# Minibinder variants against ribonuclease H

The binder covered a surface of gammaproteobacterial ribonuclease H where a helical stretch lies beside β-strands, exposing hydrophobic side chains among charged ones.

Target sequence: MSYSIYVDGAAPNNQHGCTRGGIGLVVMDEDNEIVHEESFTINRKTDNAELELLALIETLEYAEDEDVIYSDSDYCVKGFNIWMDDWKDRGWRRTDKKPVKNRQLWQQVDELSSRKYVEVFKVKAHSGIEGNERADLLAVEAATE

Starting design, a 63-residue minibinder: SLLEGIRGPPALRIGRVARQALEAGSTKDEVLDYLRAAQDWSAGWSEQDRRDIAELIRRVEAR

Modelled complex:
Amino acid sequence: MSYSIYVDGAAPNNQHGCTRGGIGLVVMDEDNEIVHEESFTINRKTDNAELELLALIETLEYAEDEDVIYSDSDYCVKGFNIWMDDWKDRGWRRTDKKPVKNRQLWQQVDELSSRKYVEVFKVKAHSGIEGNERADLLAVEAATE
Amino acid sequence: SLLEGIRGPPALRIGRVARQALEAGSTKDEVLDYLRAAQDWSAGWSEQDRRDIAELIRRVEAR
């Protein structure tokens, strides 16, 4: 049996920078029933890209073979499905030889995803998809508690 | 049918994401943006894989 896992990251209003973020993770079974929820608070300076990637890492740690991960993050979906293979082939360096942004976190994604077969799909934010909306709520709550 | 004849690992993986996004309510234009982003990064791919990503784009455009 495979599960659908929705993940989202959130930061509060960051007019002065973000020092607290949240991650929401929602697991749904094949009948679209929520069977597990988690949230995580990130208590340090961060940005939206890092937070979305941390959320993906937490989800990959939870996921098992044949599970499907849904993210509304273009950064995570494009990175996982398009960019990461090219980065690995190039030794995790950009064409200007500087390290890929968030290299260490992407290396964790690679390590986790190499141990199991999971897919990372795009979901449209704020479009009535229960798992995504619930994950967003959990992330926002974790960021503001 | 969207994925018929798509074989290469990069094009097939990307095609599955595109198919799922359409099924989940993403617009044609949003999916084309994703596929064209993949095509922009395809320089290191085989000629077949580049043809496959171009075919995926054509199929979504025709929808």
């Amino acid at each position: 049996m495979s599960y659908s896992i929705y993940v989202d990251g959130a930061a509060p209003n960051n007019q002065h920078g973000c020092t607290r973020g949240g991650i929401g993770l929602v697991v749904m079974d094949e009948d679209n029933e929520i069977v597990h929820e988690e949230s995580f608070t990130i208590n340090r300076k961060t940005d939206n890209a890092e937070l979305e990637l941390l959320a993906l890492i937490e989800t990959l740690e939870y996921a098992e073979d044949e599970d499907v991960i849904y993210s509304d993050s273009d950064y995570c979906v494009k990175g996982f499905n398009i960019w990461m293979d090219d980065w690995k082939d190039r030794g995790w360096r950009r064409t200007d030889k500087k390290p890929v942004k968030n290299r260490q976190l992407w290396q964790q994604v690679d390590e986790l995803s190499s141990r199991k077969y999971v897919e990372v799909f795009k979901v449209k934010a704020h479009s009535g998809i229960e798992g995504n909306e619930r994950a967003d709520l959990l992330a926002v709550e974790a960021a503001t508690e | 049918s969207l994925l018929e004849g798509i074989r290469g690992p990069p094009a097939l993986r990307i095609g599955r994401v595109a198919r799922q996004a359409l099924e989940a309510g993403s617009t044609k234009d949003e999916v084309l943006d994703y596929l064209r982003a993949a095509q922009d990064w395809s320089a290191g791919w085989s000629e077949q894989d580049r043809r496959d990503i171009a075919e995926l784009i054509r199929r979504v455009e025709a929808r």

At the start, binder helix 1 reached from target N81, I82 and D85 to Y70 and F121 on the strands, while helix 2 lay mainly along target K78 and I82. All structures and binding outcomes here were computed, and none was measured. Each trial was compared with the working design, the best variant up to that point.

## Trial 1: P10K and E30D

With P10K and E30D, predicted affinity improved greatly over the starting design. In helix 1, P10 had made no lasting contact, whereas K10 formed a salt bridge with target D86. In helix 2, D30 lacked the bridge from E30 to target K124, while binder W45 newly engaged target I82 and D86. Lysine plausibly suited this acidic patch, but neither change was tested alone. Both were carried forward.

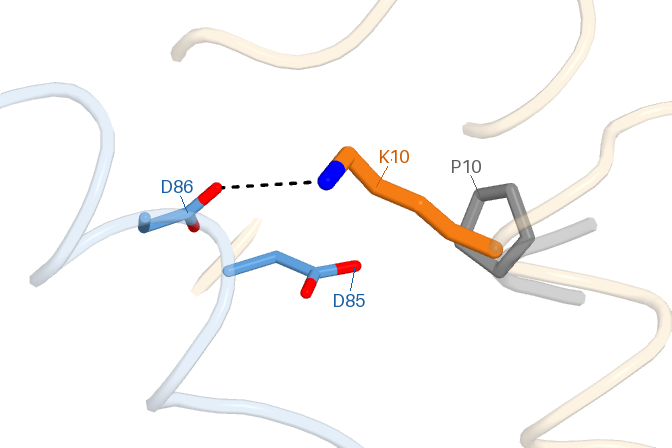
P10K beside target D85 and D86, with the old side chain gray, the new one orange and target residues blue. Dashes in these pictures mark polar contacts in a single prediction; the text goes by what most predictions agree on, which may be fewer bonds.

## Trial 2: R13Y and R16H

R13Y and R16H made the binder far less sticky in the model. These helix 1 arginines had paired with target D85 and E119, respectively, and R13 had also hydrogen-bonded to the backbone of target N81. The variant could not be placed reliably, perhaps because neither replacement offered a dependable positive charge.

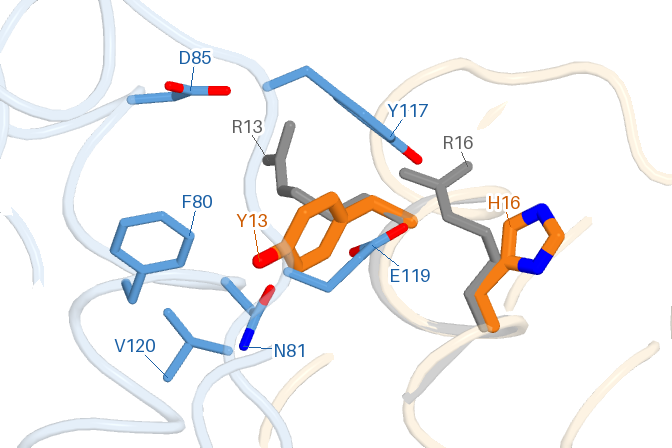
R13Y and R16H overlaid on the earlier pose, near target N81, D85 and E119.

## Trial 3: W45E

When W45E was introduced, the computed verdict was a large impairment. The loop tryptophan had rested on target I82 and hydrogen-bonded to D86. Glutamate kept neither contact, and binder I14 also lost touch with I82. An acid probably covered I82 poorly and was repelled by D86.

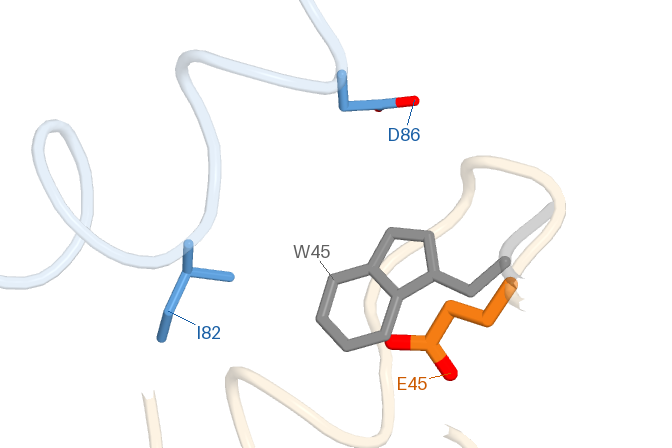
W45E beside target I82 and D86.

## Trial 4: Y34Q and A37K

Y34Q with A37K was a large loss for predicted binding. In helix 2, Y34 had lain against target K78 and I82, and A37 against K78. The variant's placement was uncertain. Losing the ring, setting one lysine beside another, or both could have been responsible.

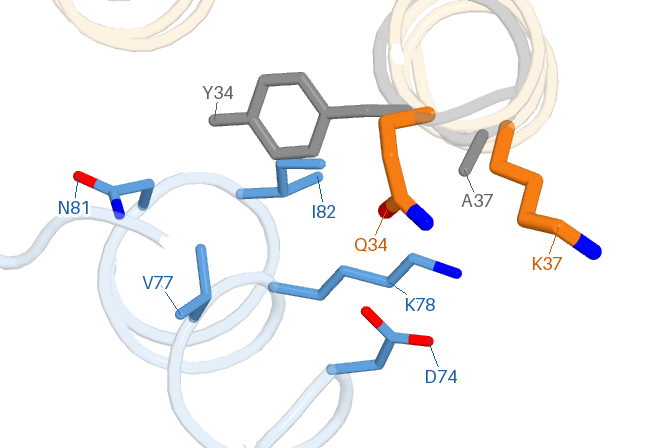
Y34Q and A37K overlaid on the earlier pose, near target K78 and I82.

## Trial 5: Q20R

In silico, the Q20R variant's affinity declined relative to the working design. Q20 in helix 1 had touched target F121. Arginine kept that contact and added packing and a hydrogen bond with target Y70, while binder R13 shifted its hydrogen bond from the backbone of target N81 to the side chain. These contacts did not readily explain the decline.

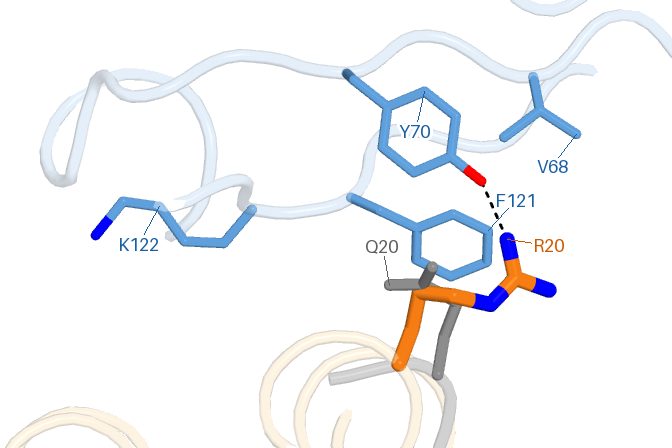
Q20R beside target Y70, F121 and K122.

## Trial 6: R16L

R16L left the modelled binder much less sticky toward the target. The salt bridge from R16 to target E119 vanished, and leucine only grazed E119 and F121. Binder R13 also lost its hydrogen bond to the backbone of target N81. The position appeared to need a side chain able to reach and pair with the acid.

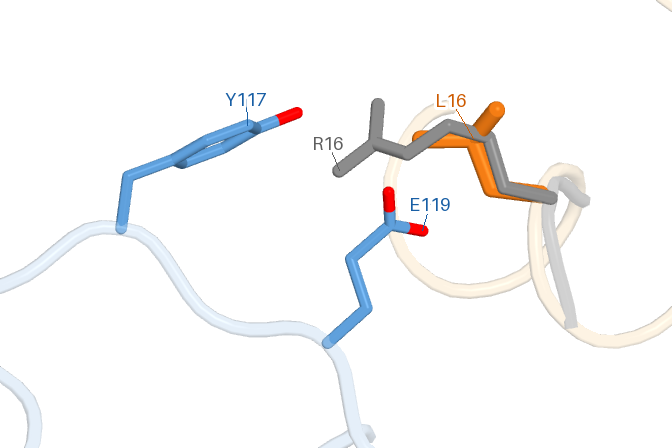
R16L beside target Y117 and E119.

## Trial 7: Q20Y

For Q20Y, the predicted verdict was improvement. Where glutamine had met only target F121, tyrosine lay against Y70, F121 and V123. Binder R16 also settled against target E119 and F121, although binder V17 lost contact with target N81. A broad ring likely suited this largely aromatic strand surface. Q20Y joined the working design.

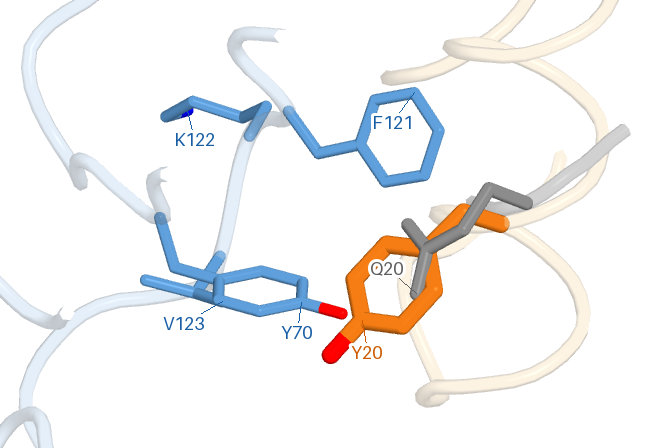
Q20Y beside target Y70, F121 and V123.

## Trial 8: K10Y and Y34W

Together, K10Y and Y34W were a heavy loss for computed binding. In the working design, K10 bridged to target D85 and D86, and Y34 sat on target K78 and I82. No dependable complex emerged for the variant. The missing charge or the bulkier ring may have hurt, but their effects were not separated.

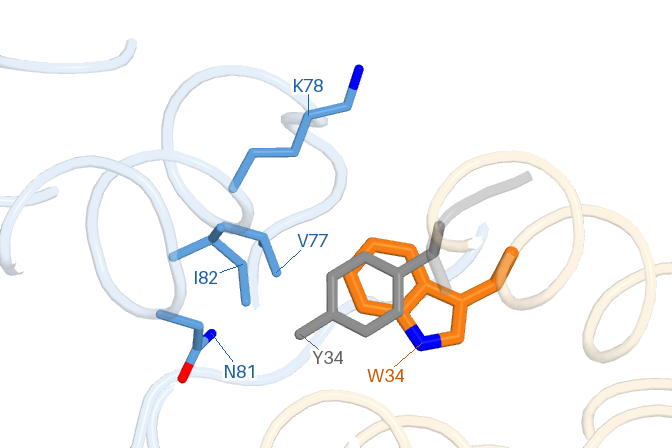
Y34W beside target K78 and I82.

## Trial 9: D30K

The D30K variant's predicted affinity fell far below that of the working design. By this stage D30 formed a salt bridge with target K124, and with lysine in its place the binder had no well-defined position. The reversal presumably turned attraction into repulsion.

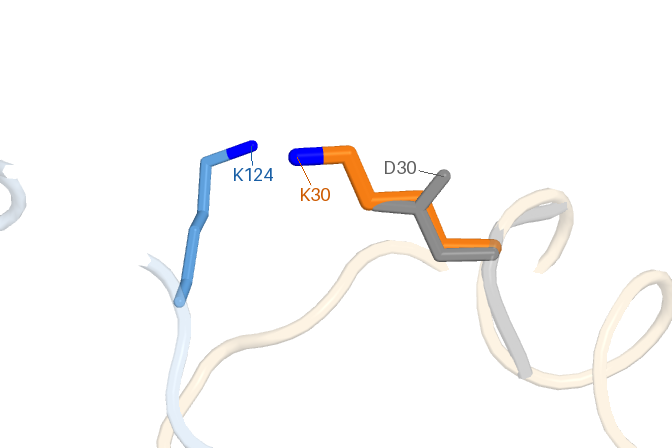
D30K overlaid on the earlier pose, near target K124.

## Trial 10: I14F and A38M

In the model, I14F and A38M rendered the binder far less sticky. I14 from helix 1 and A38 from helix 2 had converged on target I82. With both enlarged, the binding arrangement became uncertain, suggesting little spare room around that residue.

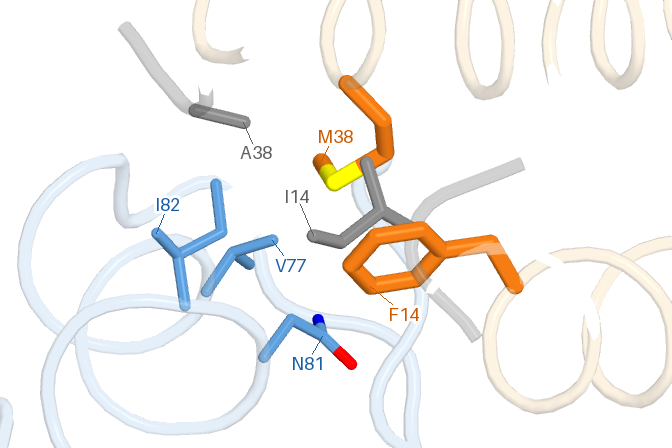
I14F and A38M beside target V77, N81 and I82.

## Trial 11: L12Q and Y20F

With L12Q and Y20F, the computed verdict was essentially no change. Position 12 in helix 1 made no persistent target contact in either form, and F20 covered target Y70, F121 and V123 as tyrosine had. The ring therefore seemed to matter more than its hydroxyl. Neither change was kept.

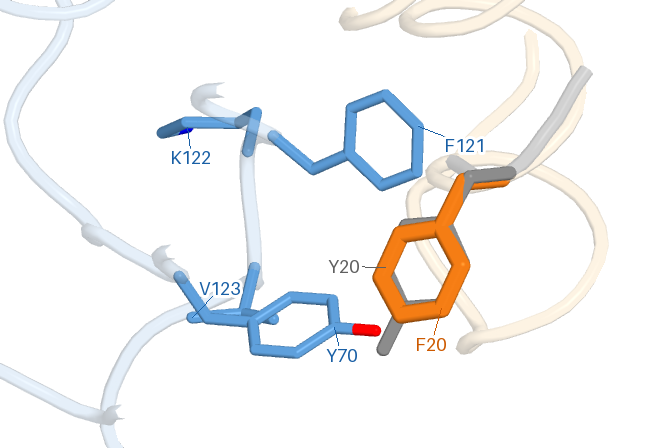
Y20F beside target Y70, F121 and V123.

## Trial 12: A38V

A38V was a large loss for modelled binding. Alanine had fitted against target I82, and the valine variant could not be positioned with confidence. Its branched side chain probably crowded a close fit, and valine is also less favorable in a helix.

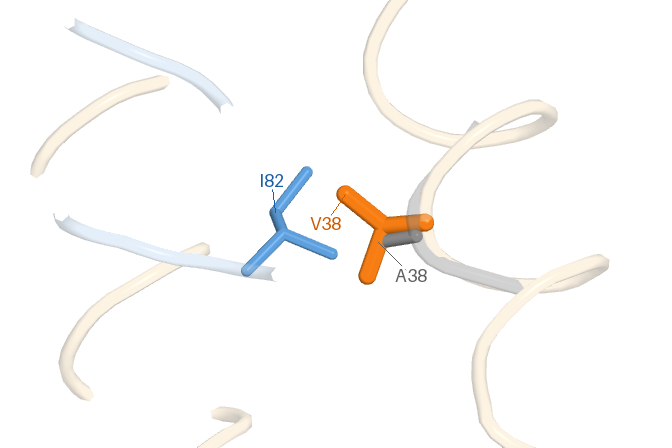
A38V overlaid on the earlier pose, near target I82.

## Trial 13: R13E and A37G

In silico, affinity declined steeply with R13E and A37G. R13 had engaged target N81 and D85, and A37 had touched target K78, but the variant gave no trustworthy placement. Glutamate may have repelled D85, while glycine removed a contacting methyl group and may have loosened helix 2.

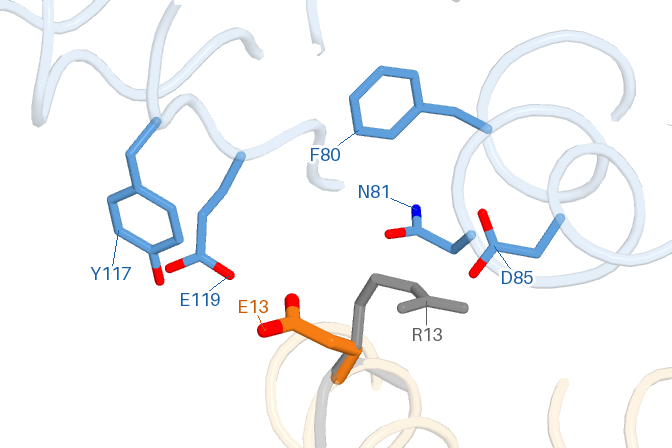
R13E overlaid on the earlier pose, near target N81 and D85.

## Trial 14: R16K

R16K made the binder neither appreciably more nor less sticky in the prediction. Lysine retained the salt bridge to target E119 and the contact with F121, though not arginine's packing against E119. Taken with R16L, this suggested that a long, positive side chain was the main requirement. The working design kept R16.

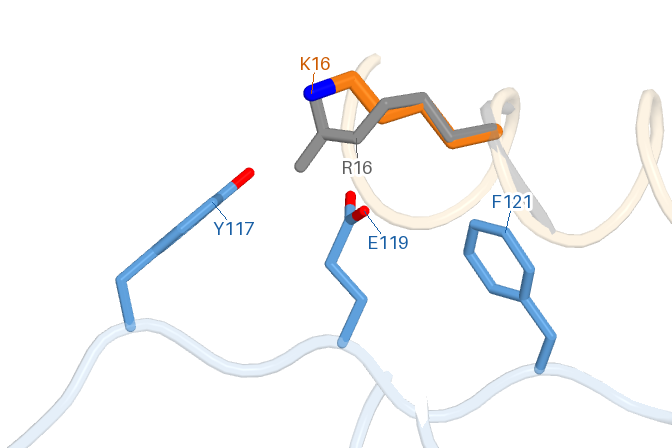
R16K beside target E119 and F121.

## Trial 15: Y20Q and W41N

When Y20Q and W41N were introduced, predicted binding was severely impaired. Q20 still met target Y70 and F121 but not V123. In helix 2, W41 had covered target I82, W83, D86 and W87, hydrogen-bonding to D86 and the I82 backbone, whereas asparagine merely touched I82. Among other shifts, binder K10 lost its bridge to target D86, and binder D33 gained one to target K78. Undoing Q20Y likely explained part of the loss, leaving the share of W41N uncertain.

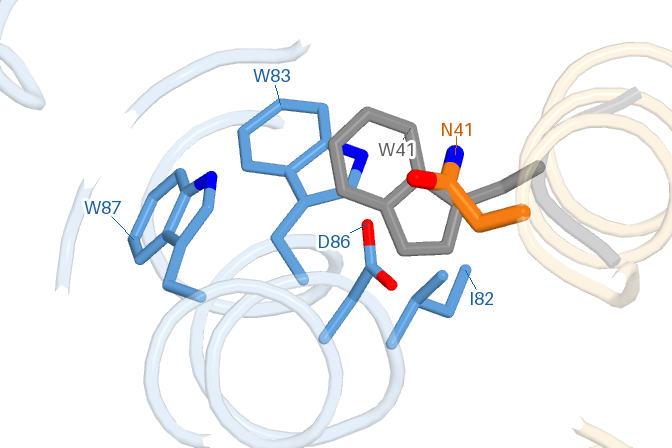
W41N beside target I82, W83, D86 and W87.

## Trial 16: G15A and W41A

G15A with W41A was roughly neutral for computed binding. Position 15 in helix 1 had no stable target contact before or after, and A41 only brushed target I82, W83 and D86. Binder D33 gained a bridge to target K78, while binder K10 and D30 lost theirs to target D86 and K124. Despite its extensive contacts, the tryptophan appeared dispensable. The pair was not adopted.

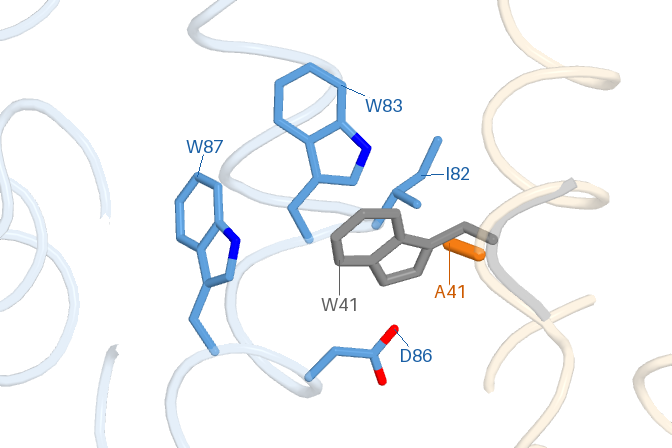
W41A beside target I82, W83, D86 and W87.

## Trial 17: A21M and W41A

With A21M and W41A, modelled affinity improved over the working design. In helix 1, A21 had scarcely reached target K122, whereas methionine rested against it. A41 again gave up most of the tryptophan's contacts, and binder K10 lost its bridge to target D86. Binder D33 paired with target K78 but approached the like-charged D74. Methionine may have suited the hydrocarbon stem of K122, consistent with the neutral result in trial 16, but A21M was never tested alone. Both changes were carried forward.

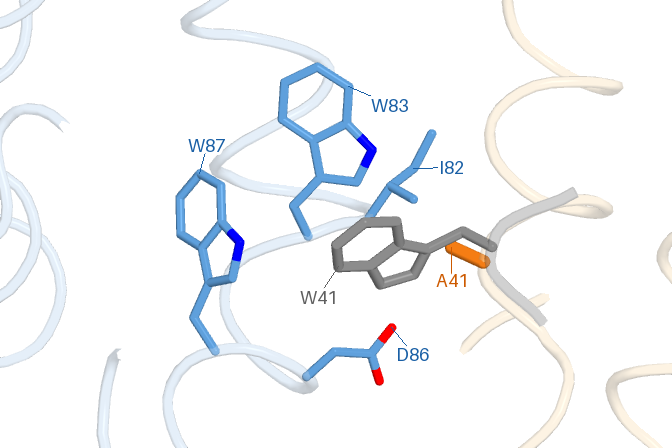
W41A near target I82, W83, D86 and W87.

## Trial 18: Y34F

Y34F left the binder's predicted stickiness about the same. Phenylalanine preserved the contacts with target K78 and I82 and also reached V77, so the hydroxyl seemed to contribute little. The working design kept Y34.

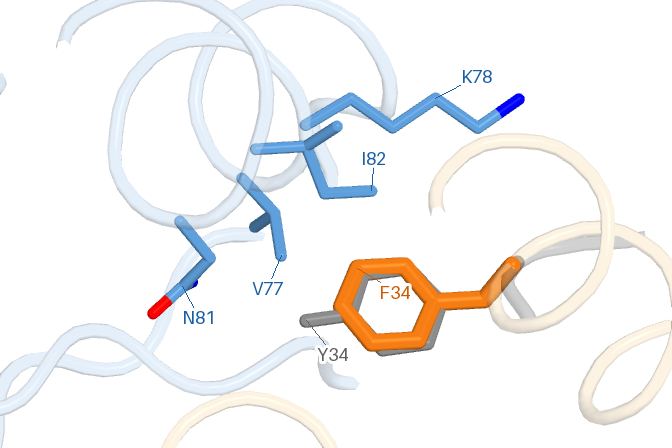
Y34F beside target V77, K78 and I82.

## Final design: P10K, Q20Y, A21M, E30D and W41A

The best design overall came from trial 17 and was predicted to bind far better than the start, with a confidently modelled interface.

Final sequence: SLLEGIRGPKALRIGRVARYMLEAGSTKDDVLDYLRAAQDASAGWSEQDRRDIAELIRRVEAR

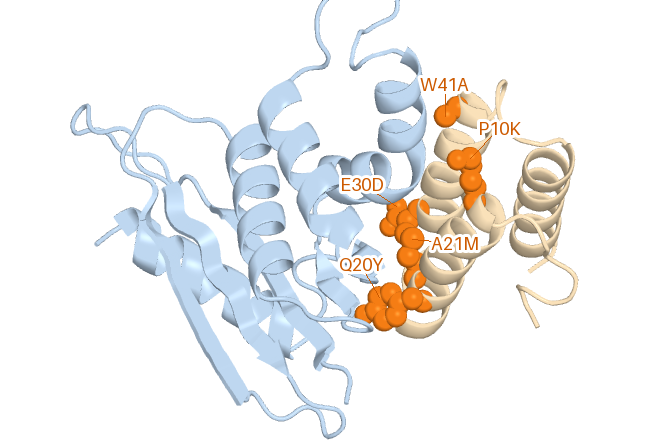
The final complex, with the target pale blue, the binder pale orange and side chains that differ from the start as orange spheres.

## What this target wants from a binder

The predictions favored a close hydrophobic fit around target I82, supplied by binder I14, Y34, A38 and W45. Position 34 accepted tyrosine or phenylalanine, and position 38 did best as alanine. On the strands, they favored either of those rings at binder position 20, against target Y70 and F121. Alongside it, binder V17 met target F121 and binder M21 met target K122. Position 41 did not need tryptophan.

They also favored complementary charges: binder K10 and R13 toward the target's D85 and D86 patch, arginine or lysine at binder position 16 toward target E119, and acids at binder positions 30 and 33 near target K124 and K78, although the D30 bridge was absent from the final model.

The single changes to avoid, by these predictions, were R16L, Q20R, D30K, A38V and W45E. Removing the positive charge at binder position 10 or 13, enlarging I14, replacing A37, or putting glutamine or tryptophan at 34 or asparagine at 41 also fared badly, but only in paired changes, so their individual costs remained unknown.